# Redesigning a minibinder for a rhodanese domain-containing protein

The target is a rhodanese domain-containing protein from Alphaproteobacteria.

Target sequence: MTTDRNPQIPEVGPREAWKILSEDKGSVLVDVRTAPEWTFVGWADLSDLKKDTIRLEWKSWPGMSPNPAFVGALLNEVGEMPSRFLFICRSGARSMHAAQAVADALSARGESVPCINVAEGFEGDLDTLAHRGGLNGWKAHGLAWCQS

Starting minibinder: QIKQSLLDQKLEPAFQRYQIIIQGEDKKEYSREEIEKKLKELKELYRVVKDEEKREILRIMIEFVEEYLR

Predicted complex (target, then binder):
Amino acid sequence: MTTDRNPQIPEVGPREAWKILSEDKGSVLVDVRTAPEWTFVGWADLSDLKKDTIRLEWKSWPGMSPNPAFVGALLNEVGEMPSRFLFICRSGARSMHAAQAVADALSARGESVPCINVAEGFEGDLDTLAHRGGLNGWKAHGLAWCQS
Amino acid sequence: QIKQSLLDQKLEPAFQRYQIIIQGEDKKEYSREEIEKKLKELKELYRVVKDEEKREILRIMIEFVEEYLR
């Protein structure tokens, strides 16, 4: 007899996320940060992989409340269901919540598309000087990124 | 209780104004003094906003502008 459990969201690090995005043409990356973060920090640049990073706020700036339309907006944005969703935020926490919300919604629809959290996030953890981007995260691994 | 929901009305214009100024989207050259004045206004918002997630976003903006001015 198995207990009723919500699906666990698997995690991969930024280098493995890059590998998945490179090798799986149907995979997509969803950045769930806010517009100021994209503007002032940057985001993952997937243009060499012939992909665009989907940018969609999990918590909407400036109110920073969860976006009740997030799942619907994401599914509308992709059109056809991808082979996998990867979710990224600043350091991994918001994206875990977003990944869980999408996984739950897809399960409720009878869909089984994997939803994966990118551990460490884009900026990663604070270092001893209270700076991000130097210890871990997408930037620290030297992966492609851009700014507007 | 301070009116934190009213402060939200100031956050989006503050972001958009710094985005335009710092990224040069309006093609104007801003003096150091003009940018320093806007930084001071941003720091004042940081002092009065209490929500930690909003404060984190404001801190990112402040740190970016401070580095830009150095």
């Amino acid at each position: 007899m198995t207990t009723d459990r919500n699906p666990q969201i698997p995690e991969v690090g930024p280098r493995e996320a890059w590998k998945i995005l490179s090798e799986d043409k149907g995979s997509v990356l969803v950045d769930v940060r806010t517009a100021p973060e994209w503007t002032f920090v940057g985001w993952a640049d997937l243009s060499d992989l012939k992909k665009d990073t989907i940018r969609l706020e999990w918590k909407s700036w400036p109110g920073m409340s969860p976006n009740p339309a997030f799942v619907g907006a994401l599914l509308n944005e992709v059109g056809e269901m991808p082979s996998r969703f990867l979710f990224i935020c600043r350091s991994g926490a918001r994206s875990m919540h977003a990944a869980q919300a999408v996984a739950d919604a897809l399960s409720a629809r009878g869909e089984s598309v994997p939803c994966i959290n990118v551990a460490e996030g884009f900026e990663g953890d604070l270092d001893t000087l209270a700076h991000r981007g130097g210890l871990n995260g997408w930037k620290a691994h030297g992966l492609a990124w851009c700014q507007s | 209780q301070i009116k934190q929901s009213l402060l939200d009305q100031k956050l989006e214009p503050a972001f958009q104004r710094y985005q335009i100024i710092i990224q040069g989207e309006d093609k104007k050259e801003y003096s150091r003094e003009e940018i320093e004045k806007k930084l001071k206004e941003l720091k004042e918002l940081y002092r009065v906003v209490k929500d930690e997630e909003k404060r984190e976003i404001l801190r990112i903006m402040i740190e970016f502008v401070e580095e830009y001015l150095r």

Every structure and every change in binding described here is a computer prediction, with nothing measured in the lab.

Design 1. The starting binder, our first template, receives two replacements in helix 3, K54D and I57E. K54 rests against the target's G63 and M64, and I57 against its P36, E37 and W61. The calculation disfavors the pair. No reliable binding mode emerges. A likely problem is that the binder's E57 brings a negative charge to a largely nonpolar patch, next to the target's own acidic E37, though K54D may contribute too.

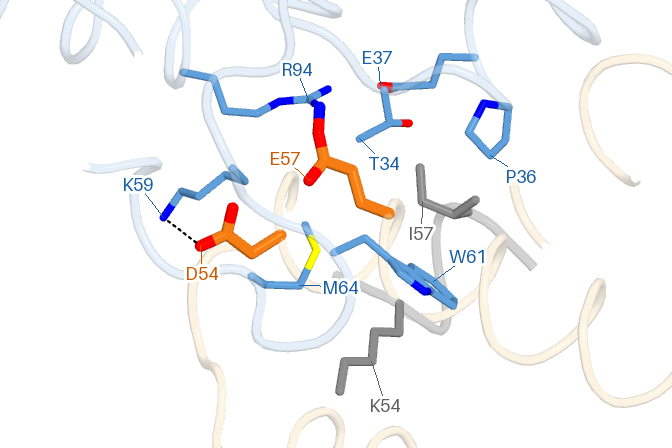
I57E and K54D near the target's P36, E37, W61 and M64, with old side chains in gray, new ones in orange and target residues in blue. Only one of the repeated predictions is pictured each time, with dashes for its possible hydrogen bonds; the text follows the consensus of the predictions, so the two can differ.

Design 2. Y18A trims a helix 1 tyrosine that only grazes the target's F40. This replacement is disfavored, and the binder's placement becomes uncertain. So faint a contact does little to explain the result.

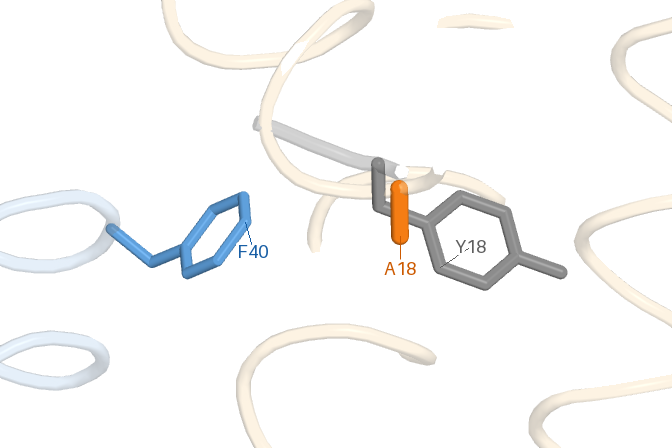
Y18A beside the target's F40, with the variant laid onto the template's pose.

Design 3. L11I, F15K and I57T arrive together. In helix 1, L11 lies against the target's W61 and P62, while F15 spans its A35, P36, T39, F40 and W61. I57 meets the same P36 and W61 from helix 3. The calculation disfavors this design and cannot dock it with confidence. Putting a charge and a hydroxyl where nonpolar side chains met the target's rings probably costs packing, but the replacements cannot be judged separately.

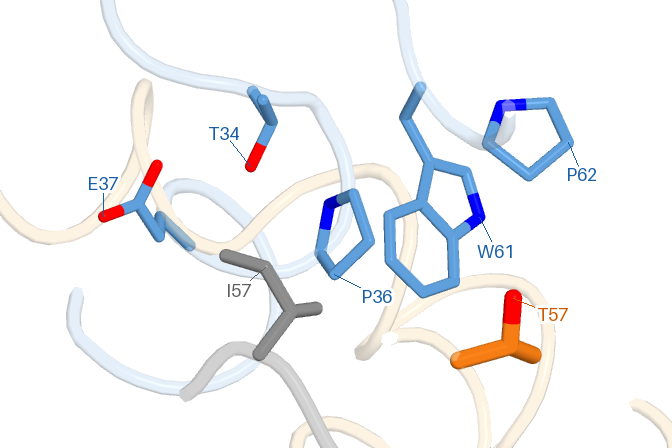
I57T near the target's P36, E37 and W61, with the variant laid onto the template's pose.

Design 4. L11Q puts an amide in place of the leucine on the target's W61 and P62, and K54P replaces the lysine along its G63 and M64. The combination is disfavored. The model finds no convincing complex, and either replacement could be responsible: glutamine is a more polar partner for rings, and proline lacks the backbone NH that helps hold a helix together.

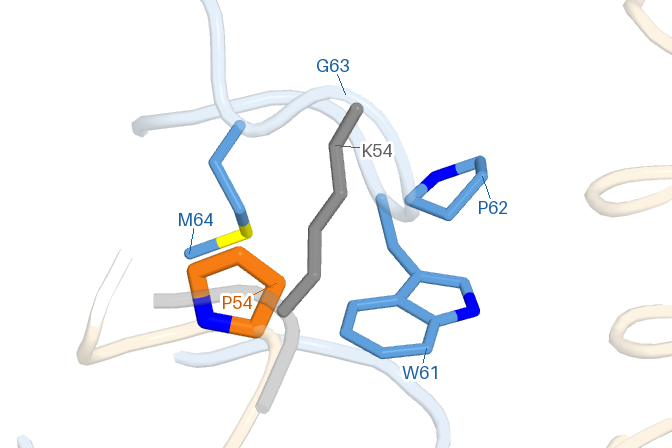
K54P beside the target's W61, P62, G63 and M64.

Design 5. The replacements are E12Q, Q23D and E25K. E12 hydrogen-bonds to the target's W61 and touches P62, Q23 hydrogen-bonds to the target's S148, and E25 sits in a loop with no lasting contact. The calculation has no real preference, so the template stays. The binder's Q12 keeps the bond to W61, D23 only brushes S148, and K25 remains clear of the target. Apparently position 12 can do its job without a charge, and the bonds to S148 are dispensable here.

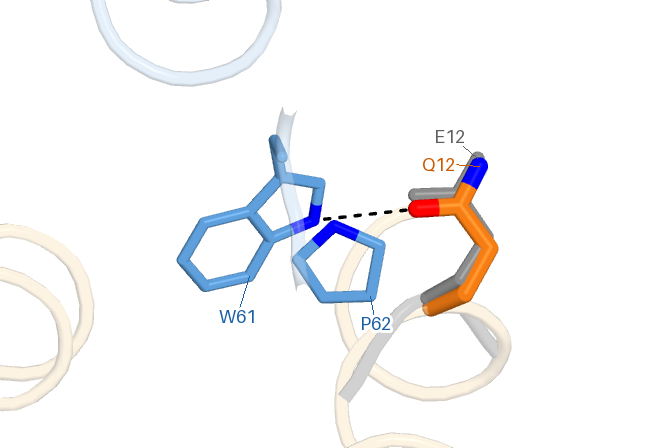
E12Q next to the target's W61 and P62.

Design 6. Q19K changes a helix 1 glutamine that just reaches the target's T39. The calculation favors it, and this design becomes the template. The lysine settles against T39, and elsewhere the binder's D8 now meets the target's P62. Lysine's long hydrocarbon stem probably covers the threonine better while leaving its charged tip free for water.

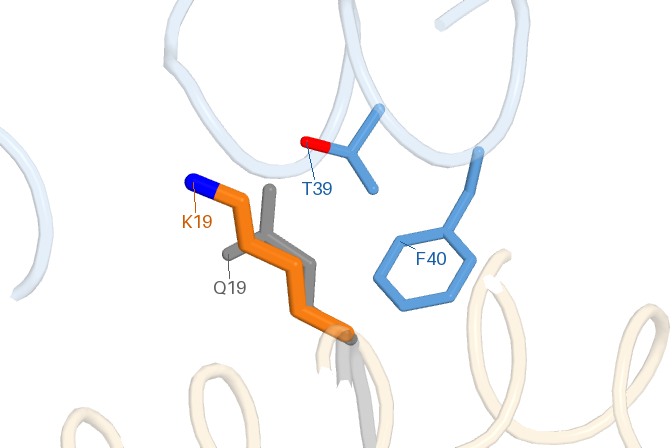
Q19K beside the target's T39 and F40.

Design 7. E56D and F64A shorten two side chains in helix 3. In the template, E56 leans on the target's R90 and forms a salt bridge with its R132, while F64 lies on the target's F40. The pair is favored, and both replacements carry forward. The binder's D56 makes a salt bridge with R90, A64 still touches F40, and M61 gains contact with the target's W61. The binder's Y18 eases off F40, and its R59 no longer sits close to the like-charged target R132. Better charge pairing, a closer fit with less bulk, or both could explain the gain.

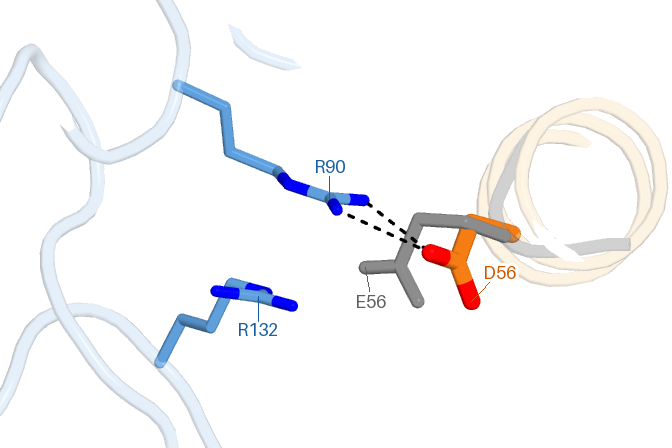
E56D with the target's R90 and R132.

Design 8. This design combines Q23W, E53Q and I60Q. Q23 hydrogen-bonds to the target's S148, E53 forms a salt bridge with its K59, and I60 covers its F40 and V41. The calculation strongly disfavors the result. The binder adopts a different pose, with W23 on the target's E37 and M64, Q53 skimming T39 and S148, and Q60 hydrogen-bonded to W61. Losing both a charge pair and a nonpolar contact may undermine the original arrangement, and the tryptophan may encourage another.

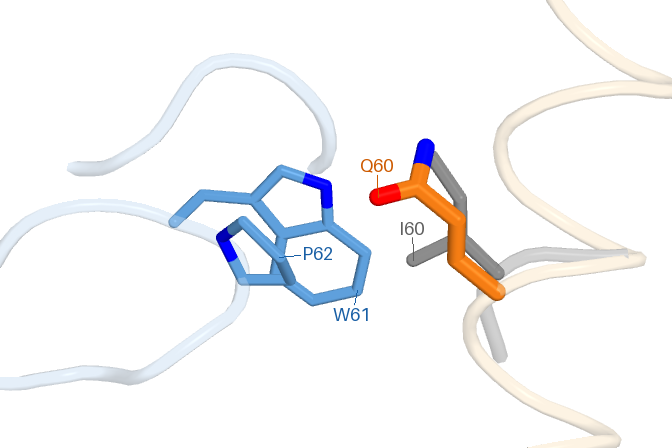
I60Q near the target's W61 and P62, with the old binder laid onto the new pose.

Design 9. F15V is the only replacement, at the binder position whose ring lies across the target's A35, P36, T39, F40 and W61. It is heavily disfavored, leaving no dependable pose. Valine is still hydrophobic, so that property alone seems insufficient. The site probably needs the reach and flat face of phenylalanine.

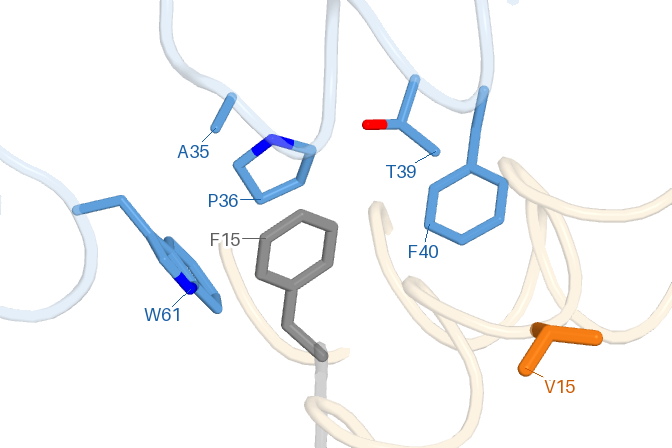
F15V among the target's A35, P36, T39, F40 and W61, with the variant laid onto the template's pose.

Design 10. L11V, E53Y and M61V alter both contacting helices. L11 touches the target's W61 and P62, E53 pairs with its K59, and the binder's M61 reaches the target's F40 and W61. The calculation disfavors this set by a wide margin and settles on no clear docking. The valines may fall short of the target's rings, and tyrosine cannot supply the salt bridge, but the share of each is unknown.

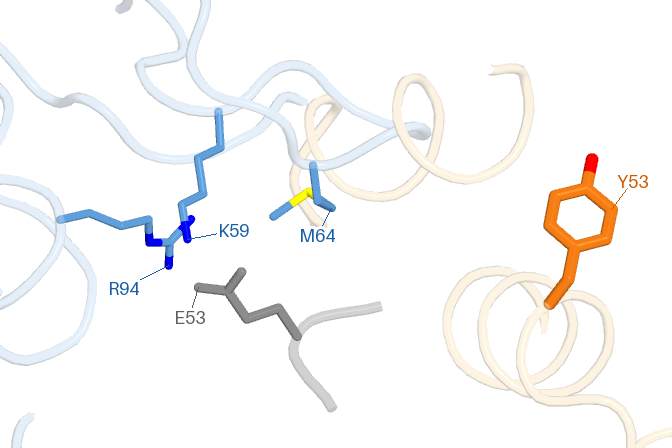
E53Y near the target's K59, M64 and R94, with the variant laid onto the template's pose.

Design 11. Next come L11M, K19A and I57L. L11 sits on the target's W61 and P62, K19 on its T39, and I57 among its T34, P36, E37, W61 and M64. The design is strongly disfavored, with no trustworthy placement. Alanine cannot offer the lysine's reach toward T39. The other two replacements stay nonpolar but change shape, which may matter in a close fit.

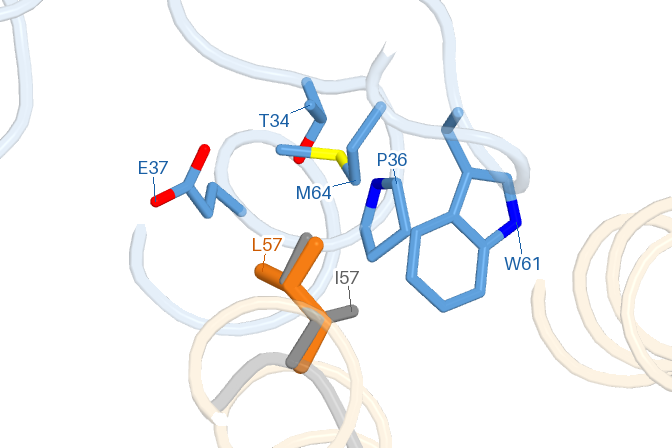
I57L among the target's T34, P36, E37, W61 and M64.

Design 12. I57S puts a small polar side chain in place of the isoleucine nestled against the target's T34, P36, E37, W61 and M64. On its own, this replacement is sharply disfavored by the calculation. The predicted complex becomes unreliable, probably because serine leaves a gap and offers little nonpolar surface to the target's proline and tryptophan.

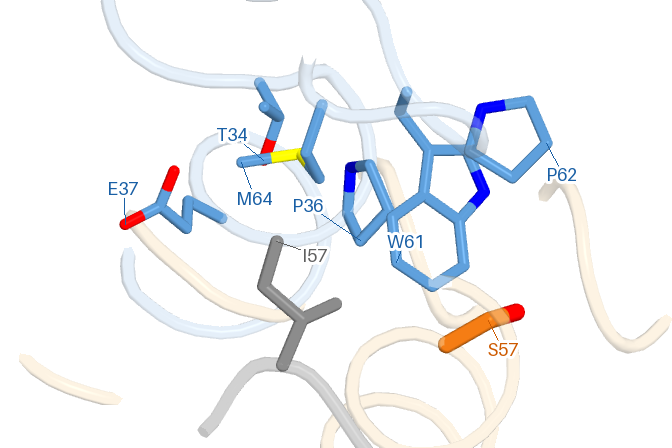
I57S near the target's P36, E37, W61 and M64, with the variant laid onto the template's pose.

Design 13. Q23Y, D56E and A64I each enlarge a side chain. Q23 bonds to the target's S148, D56 pairs with its R90, and A64 touches its F40. Together they are strongly disfavored. The binder moves to another pose, where Y23 rests on the target's M64, E56 has no stable partner, and I64 only grazes the target's P62. As in design 8, an aromatic residue at binder position 23 accompanies a changed pose, though neither design isolates it. Earlier templates held glutamate at 56, so that replacement seems an unlikely sole cause.

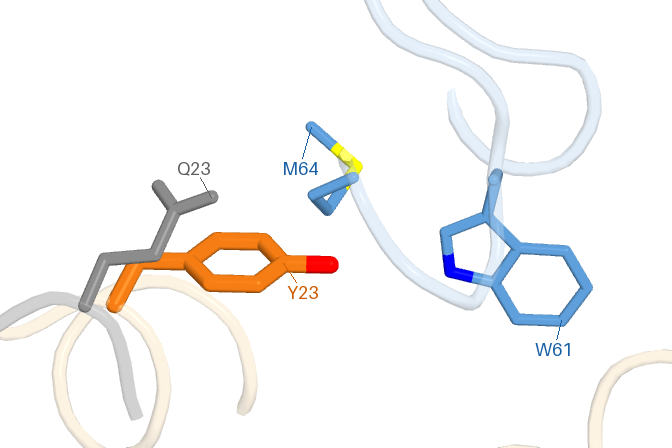
Q23Y near the target's W61 and M64, with the old binder laid onto the new pose.

Design 14. F15L replaces the ring spanning the target's A35, P36, T39, F40 and W61, and I60T replaces the isoleucine on its F40 and V41. The calculation disfavors them strongly and yields no credible pose. Leucine lacks the broad face of phenylalanine, and threonine brings a hydroxyl to a nonpolar spot. Either could weaken the predicted binding.

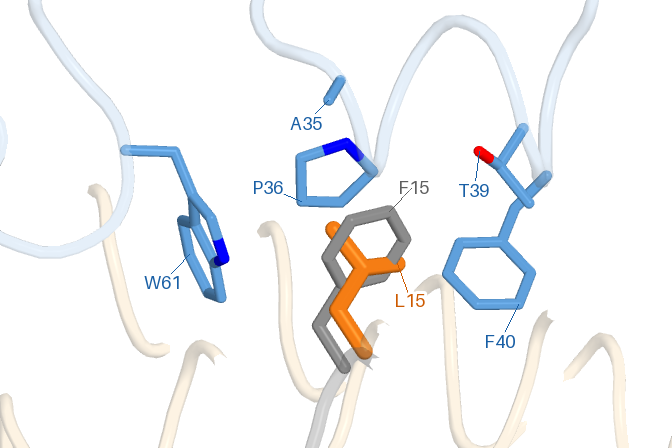
F15L among the target's A35, P36, T39, F40 and W61.

Design 15. The replacements are Y18A, E29V and I57V. Y18 only brushes the target's F40, E29 is a loop residue with no persistent contact, and I57 meets the target's T34, P36, E37, W61 and M64. This combination is favored and becomes the template. The binder's A18 now sits against F40, V57 keeps P36 and W61, and Q23 gains a hydrogen bond to the backbone of the target's S148. V29 makes no lasting contact. Valine preserves isoleucine's nonpolar, beta-branched shape, which may be what position 57 needs. Y18A was disfavored alone in design 2, so its effect seems to depend on context, perhaps including the smaller A64 that now also borders the target's F40.

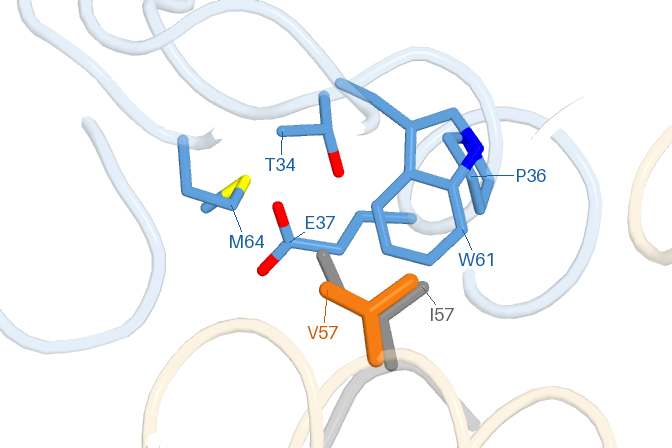
I57V among the target's T34, P36, E37, W61 and M64.

Design 16. D8G and F15Y both fall in helix 1, where D8 touches the target's P62 and F15 covers its A35, P36, T39, F40 and W61. The outcome is strongly disfavored by the calculation. The pose shifts, and neither new residue holds a contact. The binder's E12 also loses the target's P62, and K19 loses T39. The site may have no room for tyrosine's hydroxyl, or glycine may loosen the helix.

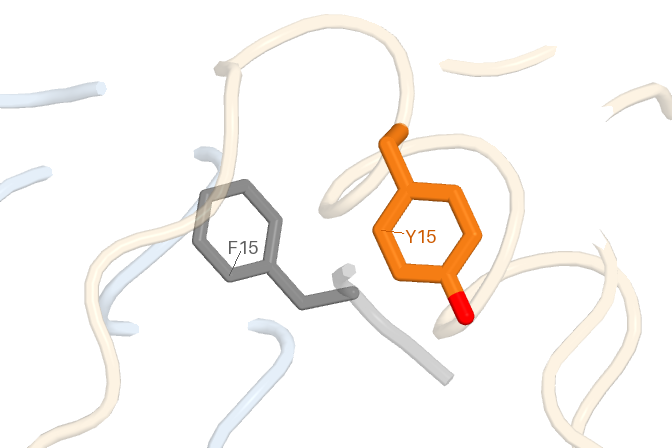
F15Y, with the old binder laid onto the new pose and no target residue close enough to be drawn.

Design 17. I60V, M61I and E67R all lie in helix 3. I60 touches the target's F40 and V41, M61 touches its F40 and W61, and E67 has no regular partner. The calculation favors the set, making it the new template. V60 keeps its contacts and adds the target's E37, I61 keeps its own and adds P36, and R67 hydrogen-bonds to the backbone of F40. The binder's E53 and V57 also pick up the target's M64. Helix 3 appears to seat more snugly, though no single replacement can take the credit.

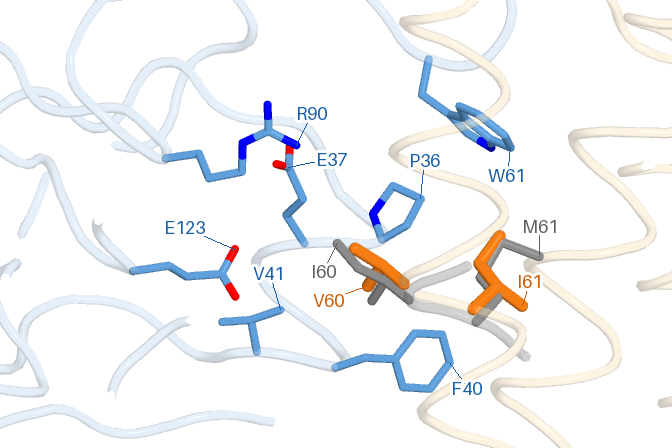
I60V and M61I near the target's P36, E37, F40, V41 and W61.

Design 18. E52Q removes the charge from a helix 3 residue that has no consistent contact with the target. The calculation strongly disfavors it and no longer places the binder with confidence. The contacts do not explain why.

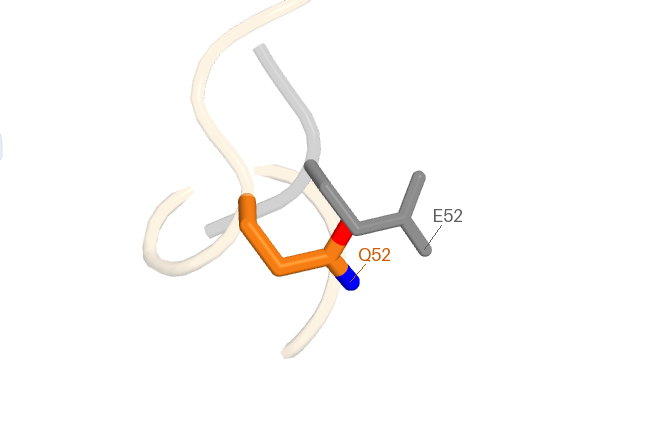
E52Q, with the variant laid onto the template's pose and no target residue close enough to be drawn.

The best overall is design 17, which the calculation favors far above the starting binder and models with a confident interface. It carries Y18A, Q19K, E29V, E56D, I57V, I60V, M61I, F64A and E67R.

Final sequence: QIKQSLLDQKLEPAFQRAKIIIQGEDKKVYSREEIEKKLKELKELYRVVKDEEKRDVLRVIIEAVERYLR

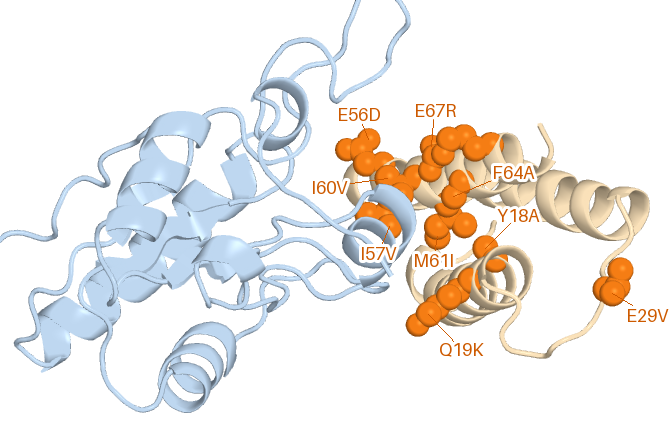
The whole final complex, with the target in pale blue, the binder in pale orange and the side chains that differ from the start as orange spheres.

For this target, the predictions favor a binder whose helices 1 and 3 fit nonpolar side chains around the target's P36, F40 and W61. Binder positions 15 and 57 have the clearest evidence, since a lone replacement at either is strongly disfavored. Position 15 does best with phenylalanine, and position 57 with valine or isoleucine. The rest of this core is supported by grouped replacements: leucine at 11, valine at 60 and isoleucine at 61. Alanines at 18 and 64 suit the target's F40 in the final design, although alanine at 18 is disfavored in the starting one.

Around that core, the predictions favor lysine at binder position 19, against the target's T39. The best design also has acidic residues at 53 and 56 to pair with the target's K59 and R90, lysine at 54 along its G63 and M64, and arginine at 67 to reach its F40 backbone. Binder position 12 hydrogen-bonds to the target's W61 as either glutamate or glutamine.

The predictions argue against polar or charged side chains at binder positions 11, 15, 57 and 60, aromatics at 23 and proline at 54, though most of these were seen only in combination. They also favor keeping the binder's E52, for reasons the interface does not reveal.